Reading the contacts between an antibody Fv and a KTSC domain

The binder covers a surface of the KTSC domain made of strands and adjoining loops, where lysines lie among tyrosines and acidic residues. All structures and effects on binding described here are computed, and none has been tested by experiment.

Target: MYFYDKCLNQEIIMKKVKSSNISYIGYFESDSLLYICFNETESVYRYKNIPKSLYNKLMEAKSKGTFLSEKIKPFPKKYSYKKLKGGIYAR

Starting Fv: VH: QVQLVQSGAEVKKPGASVKVSCKASGYTFIFHAINWVRQATGQGLEWMGGMLPVLNLAGYAQKFQGRVTMTTNTAISTAYMELSSLRSEDTAVYYCVREQVVAMPDYEDEIFDPWGQGTLVTVSS VL: QSVLTQPPSASGTPGQRVTISCSGSSSNIGANGVSWYQQLPGTAPKLLIYSNNNRPSGVPDRFSGSKSGTSASLAIGGLQSEDEADYYCAASEAGGFFGQVFGGGTRLTVL

Predicted complex (target, then binder):
């Protein structure tokens, strides 16, 4: 599955995940960008400055929603985010 | 200047198809979706679908699913909307419009700007 | 039927302030920015307001927009005869890749 970041003109690989509130996670390593698609809204959020090691810990987490809420969301100056326009699609 | 120029008015019989063209200029065509919106005489605006050329990705309103096809020729920066199995209630002005993403501080929004001049399609027996 | 609800008509006299309401739901106005389009007689729609309250270049500051919850409003101050037009609100649906849903339009008459 994919998401197209219209402002960056970049197609992002989105991985389906097992979570109560997250449907897809993508990571664009060259720019340290994390993409989260939430179940309830189907909205995609982009988080900046996410090191690969932090992304790996998120992907290994027992609860990805809890990990996001405890390790990423509390630090908006370090991991600034933006709600993006668009949706998930298949090729 | 960003501009969308549409093909001329068409008269069709019920059961026929129509293909409206929309030539874009003044921006990088492949990176912006072209949407199609129609307006019957004295009526409101109705979104029909959109097409993002860089992905060759189209999406249609449920009402038109199965009757509408939206395509592009990127070499000439032109979008097309084809509507088949025409009925009298398809008589309307058909607009193409560029979709543009605007980055606000906390979110992205999208706007329709500019609009083509419109193409009148008349369906009558 | 339009997805967003607008009054079918509005009126005012020159110099007055007129407001046009737009009502939607949590999946559209509640989730995304609101746009307003002006359609002068015999012409294509023109973008008037985007992202709730922003004016594109060339739109006079007597046009303003606001949003509260699932409702939006367009205000036109210092009403002029050239403001006589149809006005449409619009917003994207949550999770949608393309397009906007529209209000039914409001025909503004300047008396």

Numbering is sequential along each chain, not by an antibody scheme. Each step mutates the template, meaning the best design so far.

Step 1. How would light A31→R and F97→L change the interaction with the target?

Prediction: They would strengthen it. In CDR-L1, R31 hydrogen bonds to the backbone of target T41, replacing alanine's backbone bond to target K83. In CDR-L3, leucine gives up most of phenylalanine's packing against target K6, G87 and Y89. Arginine's reach may help, but neither mutation is tested alone. Both enter the template.

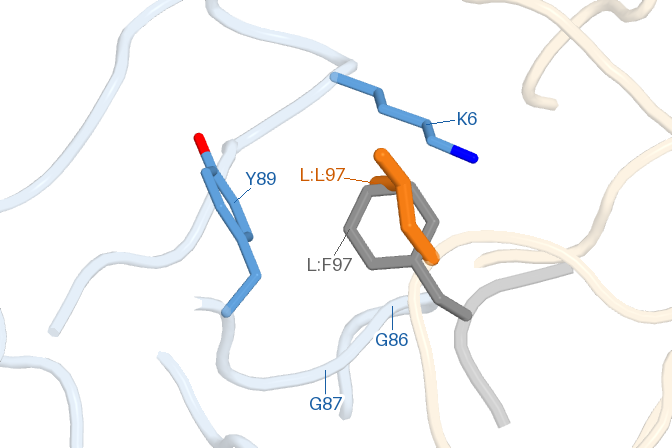
Light F97→L, with the old side chain gray, the new one orange, and target K6, G86, G87 and Y89 blue. Throughout, dashed lines are the polar contacts of just the one model drawn; only those that persist from model to model count as bonds in the text.

Step 2. Should I prioritize heavy F31→Y and D106→G when choosing which binders to make?

Prediction: No particular reason; modeled binding is about the same. Either ring at CDR-H1 position 31 rests against target N9. Position 106 in CDR-H3 bonds to target K83 through its backbone, which glycine also provides, although heavy M104 loses its bond to target K82. The template stays.

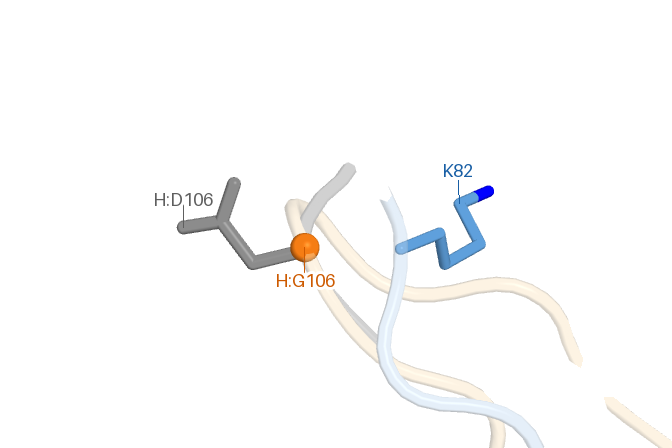
Heavy D106→G with target K82.

Step 3. Can I order heavy P105→I and light L97→F without worrying about losing binding?

Prediction: No, binding is expected to drop. Isoleucine in CDR-H3 only grazes target K82, as proline does, while phenylalanine sits more closely against target G87. These contacts do not explain the decline. Neither mutation is kept.

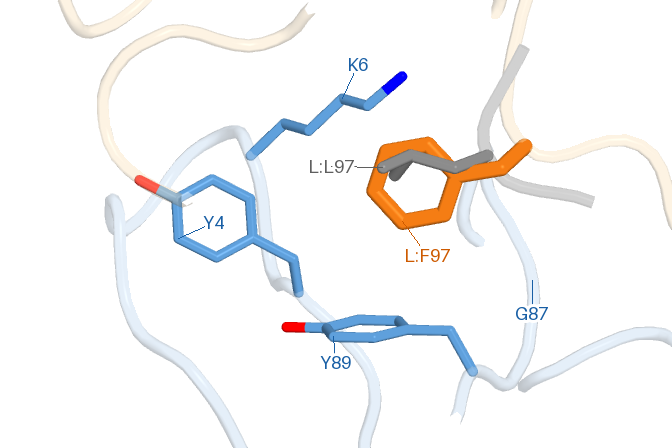
Light L97→F with target Y4, K6, G87 and Y89.

Step 4. How would heavy V54→I and E108→P change the interaction?

Prediction: They would weaken it greatly. Position 54 in CDR-H2 still meets target Y4. Proline keeps contact with target C7 and L84 but loses glutamate's hydrogen bonds to the backbone of target K83 and K85, and heavy M104 and D106 lose their backbone bonds too. Proline has no backbone NH, so it probably disrupts the pairing of CDR-H3 with the target strand. The template is unchanged.

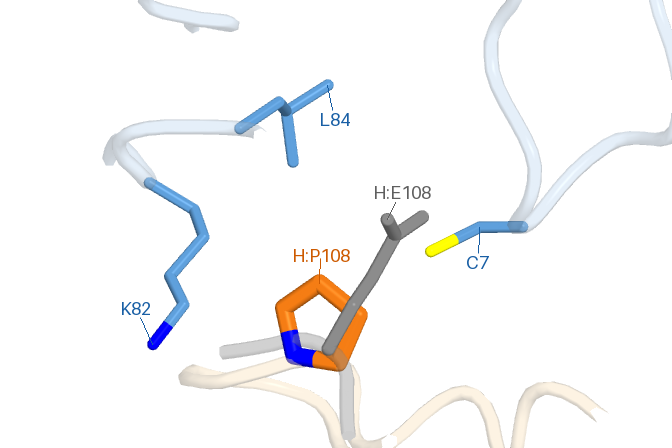
Heavy E108→P with target C7, K82 and L84, the old binder laid onto the new pose.

Step 5. Should I prioritize heavy L52→Y and E108→I?

Prediction: No, deprioritize them; computed binding falls. In CDR-H2, tyrosine contacts target K6 where leucine meets target Y4. Isoleucine preserves the backbone pairing with target K83, but its hydrocarbon side chain cannot replace glutamate's hydrogen bond to target K85. A new salt bridge from heavy D109 to that lysine apparently does not compensate. Both are set aside.

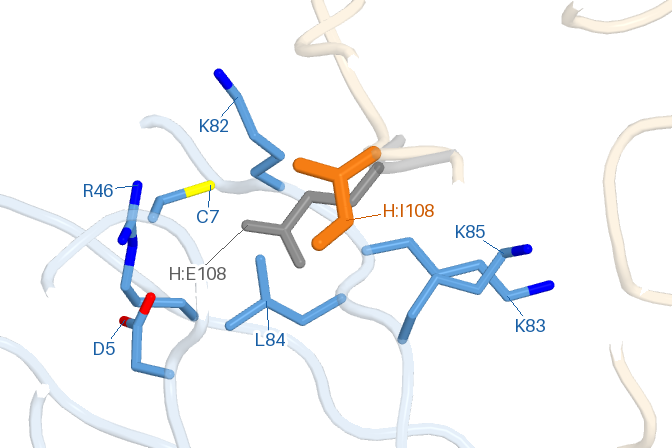
Heavy E108→I with target D5, C7, R46 and K82 through K85.

Step 6. Can I order heavy I30→T and F31→N with light S92→N and L97→F without losing binding?

Prediction: No, binding likely drops. Heavy position 30 has no lasting contact either way, and heavy 31 stays against target N9. Light N92 and F97 fit more closely against target K85 and K6, respectively. However, heavy L57 leaves target Y89 and light R31 loses its bond to target T41, which may outweigh those gains. The template stands.

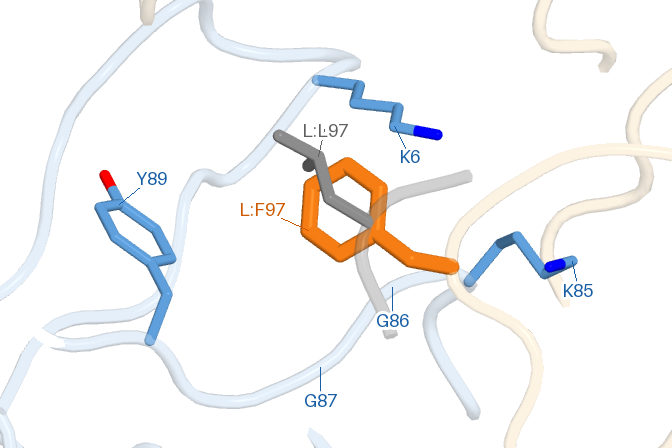
Light L97→F with target K6, K85, G86, G87 and Y89.

Step 7. How would heavy F31→K and L52→V change the interaction?

Prediction: They would strengthen it. Lysine keeps the packing against target N9 and adds a backbone hydrogen bond, while the smaller valine still reaches target Y4. Heavy L55 shifts from target Y89 to E11, and heavy Y107 gains contact with target K83, suggesting that the loops settle into a better fit. Both mutations carry forward.

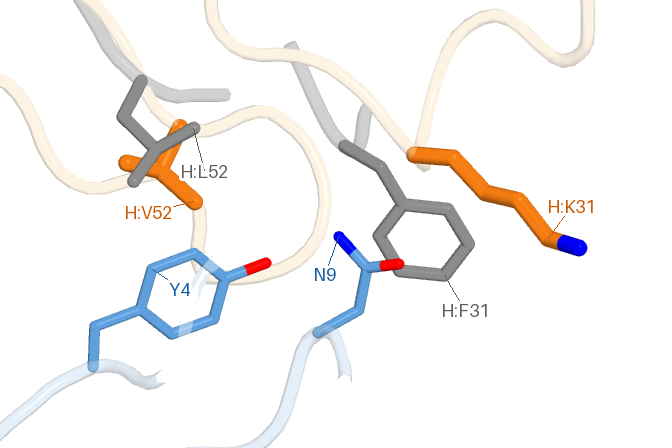
Heavy F31→K and L52→V with target Y4 and N9.

Step 8. Do heavy E110→K and light R31→A deserve priority?

Prediction: No; modeled binding falls sharply. In the template, E110 in CDR-H3 lies against target K6 and K85, forming a salt bridge with the former, and light R31 touches target T41. The variant cannot be placed reliably, so its contacts are unknown, but repulsion among lysines is a plausible cause. Neither is kept.

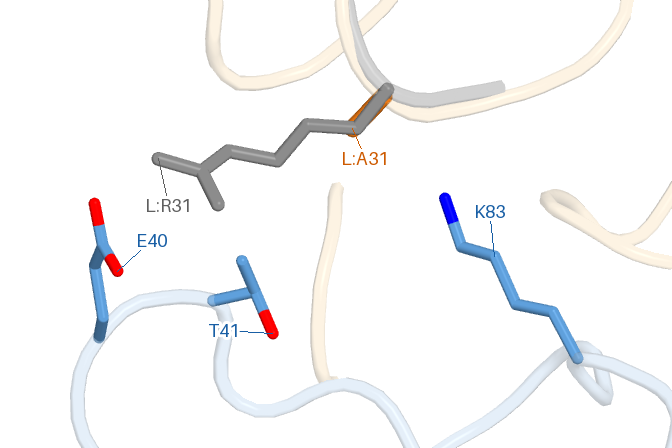
Light R31→A with target E40, T41 and K83, the variant laid onto the template's pose.

Step 9. Can I order heavy E99→Y and light G96→R without risking binding?

Prediction: No, a large loss is expected. Tyrosine cannot make the salt bridge from E99 in CDR-H3 to target K6, and arginine may crowd the spot where G96 in CDR-L3 pairs with the backbone of target G87. The variant's pose is too uncertain to check either explanation. The template stays.

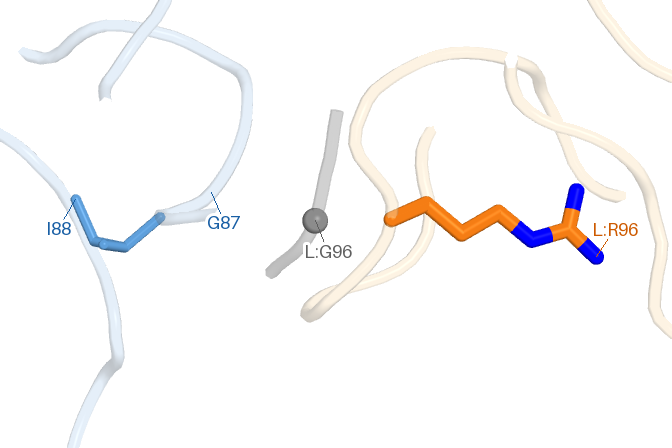
Light G96→R with target G87 and I88.

Step 10. How would heavy E110→L and light N32→S change the interaction?

Prediction: They would strengthen it. Leucine gives up the salt bridge but still lies against target K6 and K85, whose long hydrocarbon stems can suit a nonpolar neighbor. Serine in CDR-L1 replaces packing against target K85 with a hydrogen bond, and heavy V101 gains contact with target C7. Both mutations join the template.

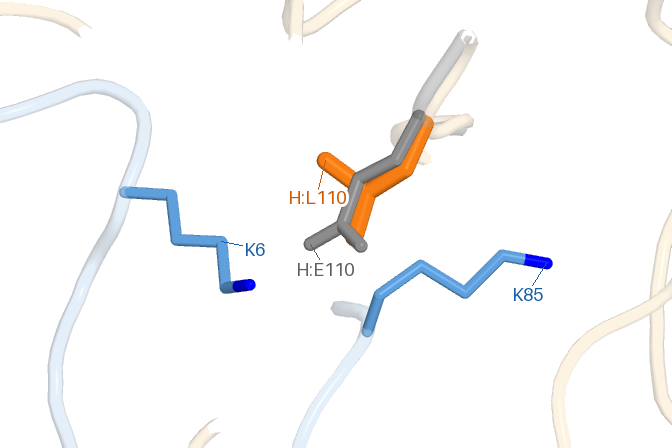
Heavy E110→L with target K6 and K85.

Step 11. Should I prioritize heavy V54→W and Y107→M?

Prediction: No particular reason; computed binding is essentially unchanged. Tryptophan keeps contact with target Y4 and extends to target N9, hydrogen bonding to its backbone. Methionine takes over tyrosine's contact with target K83. The added contacts bring no evident benefit, and the template remains.

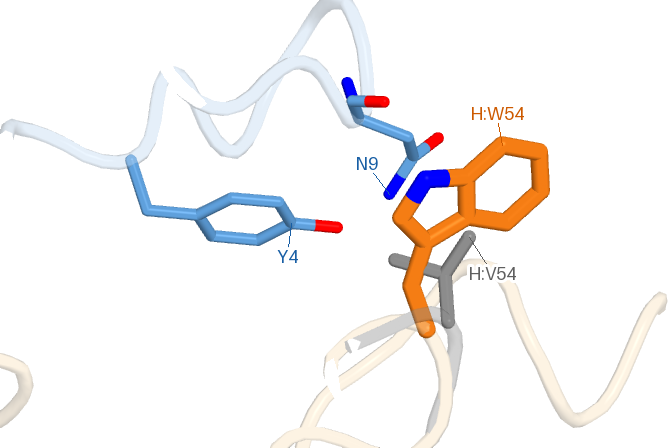
Heavy V54→W with target Y4 and N9.

Step 12. Can I order heavy V52→L and V101→P with light G33→R and S92→P without losing binding?

Prediction: No, binding is expected to drop steeply. In the template, heavy V52 meets target Y4, heavy V101 meets target K6 and C7, and both light positions border target K85. No dependable pose emerges for the variant. The prolines might distort their loops, and arginine might repel target K85. None is kept.

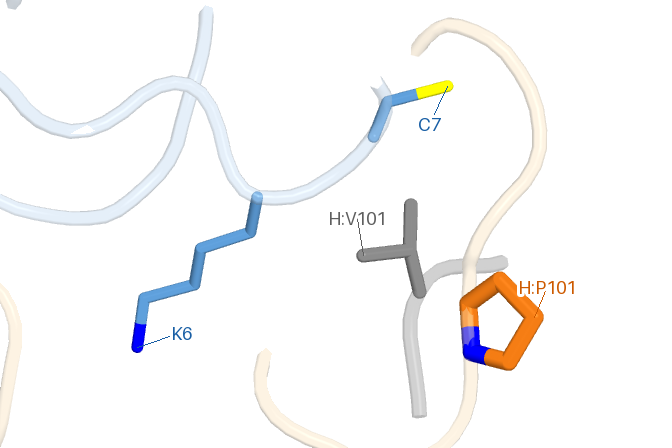
Heavy V101→P with target K6 and C7, the variant laid onto the template's pose.

Step 13. How would heavy P105→D with light G33→S, S92→N and G95→F change the interaction?

Prediction: They would strengthen it. Heavy D105 turns a glancing contact with target K82 into a backbone hydrogen bond. Light S33 gains a hydrogen bond to target K85, and light N92 maintains packing there. These polar gains may outweigh the backbone bond to target G87 that is lost at light 95. All enter the template.

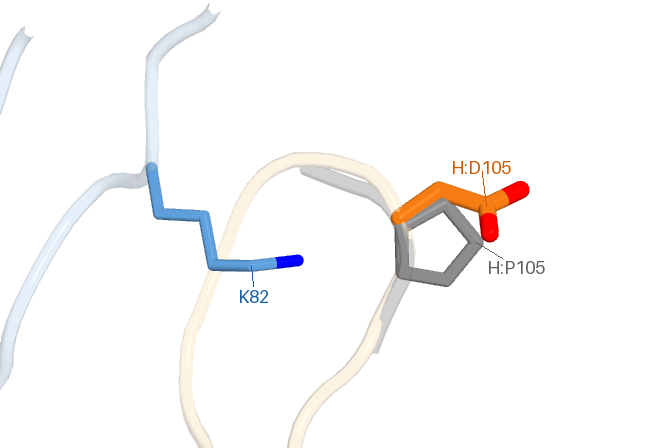
Heavy P105→D with target K82.

Step 14. Should I prioritize heavy Y107→K and E108→Y?

Prediction: No, deprioritize them; modeled binding falls a long way. Tyrosine keeps the backbone pairing with target K83, but the salt bridge E108 now makes with target R46 becomes a hydrogen bond. Heavy K107 still touches target K83, bringing positive charge to a basic patch. Poorer charge matching may explain the loss, along with the hydrogen bonds lost by light R31 and S32. The template holds.

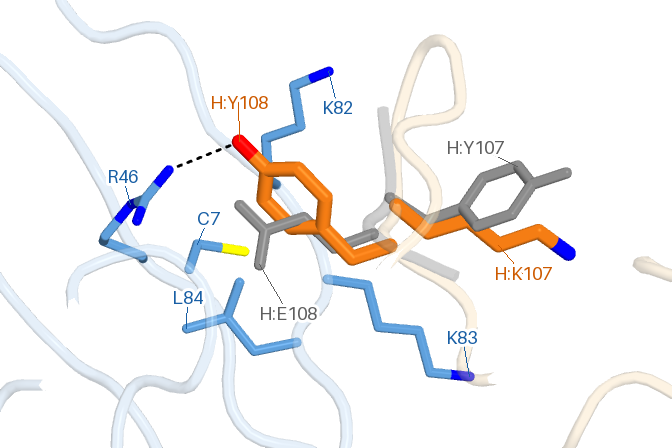
Heavy Y107→K and E108→Y with target C7, R46, K82, K83 and L84.

Step 15. Can I order heavy V52→L and light R31→A without worrying about binding?

Prediction: No, much weaker binding is expected. Leucine still meets target Y4, but alanine cannot make arginine's hydrogen bonds to target T41 and S43. Heavy D105 also loses its bond to target K82. These losses plausibly matter, though either mutation could contribute. Neither is kept.

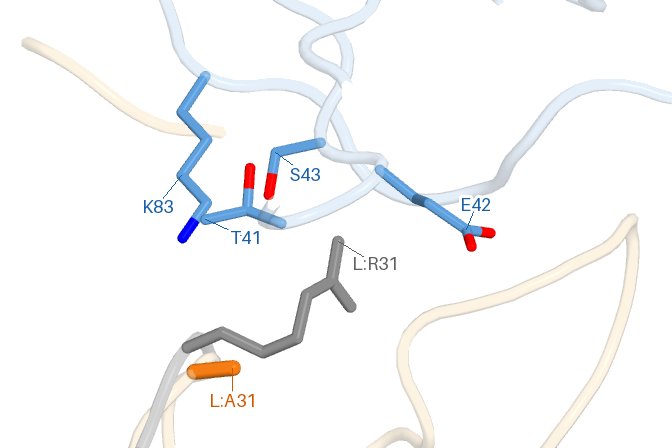
Light R31→A with target T41, E42, S43 and K83.

The best design is the template from step 13, predicted to bind far better than the start. It carries heavy F31→K, L52→V, P105→D and E110→L, and light A31→R, N32→S, G33→S, S92→N, G95→F and F97→L.

Final Fv: VH: QVQLVQSGAEVKKPGASVKVSCKASGYTFIKHAINWVRQATGQGLEWMGGMVPVLNLAGYAQKFQGRVTMTTNTAISTAYMELSSLRSEDTAVYYCVREQVVAMDDYEDLIFDPWGQGTLVTVSS VL: QSVLTQPPSASGTPGQRVTISCSGSSSNIGRSSVSWYQQLPGTAPKLLIYSNNNRPSGVPDRFSGSKSGTSASLAIGGLQSEDEADYYCAANEAFGLFGQVFGGGTRLTVL

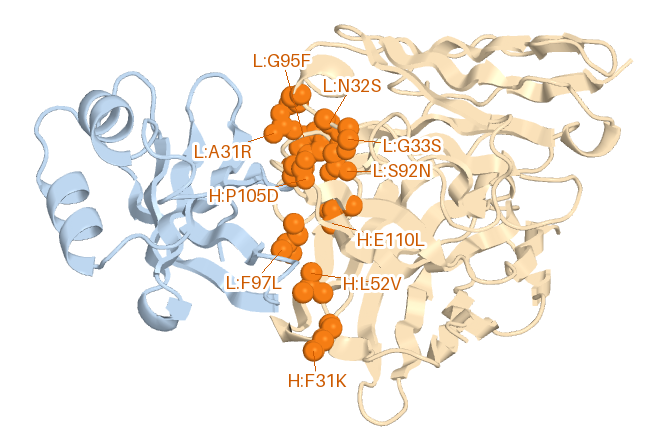
The final complex, target pale blue and binder pale orange, with side chains that differ from the start as orange spheres.

What does this target want? Because mutations always come in groups, preferences at single positions are inferences. The predictions favor a CDR-H3 whose backbone, at heavy 104 to 106 and 108, bonds to target K82 and K83. They favor acidic side chains at heavy 99, 108 and 109, facing target K6, R46 and K85, although leucine serves at heavy 110. Nonpolar residues at heavy 52, 54, 55 and 57 and light 97 cover target Y4 and Y89, with valine preferred at heavy 52 and leucine at light 97. Heavy K31 holds target N9, light R31 reaches target T41 and S43, and small polar residues at light 32 and 33 engage target K85.

The predictions disfavor designs that replace heavy E108, put proline at heavy 101 or light 92, shorten light R31 to alanine, or add positive charge beside the target's lysines at heavy 107, heavy 110 or light 33.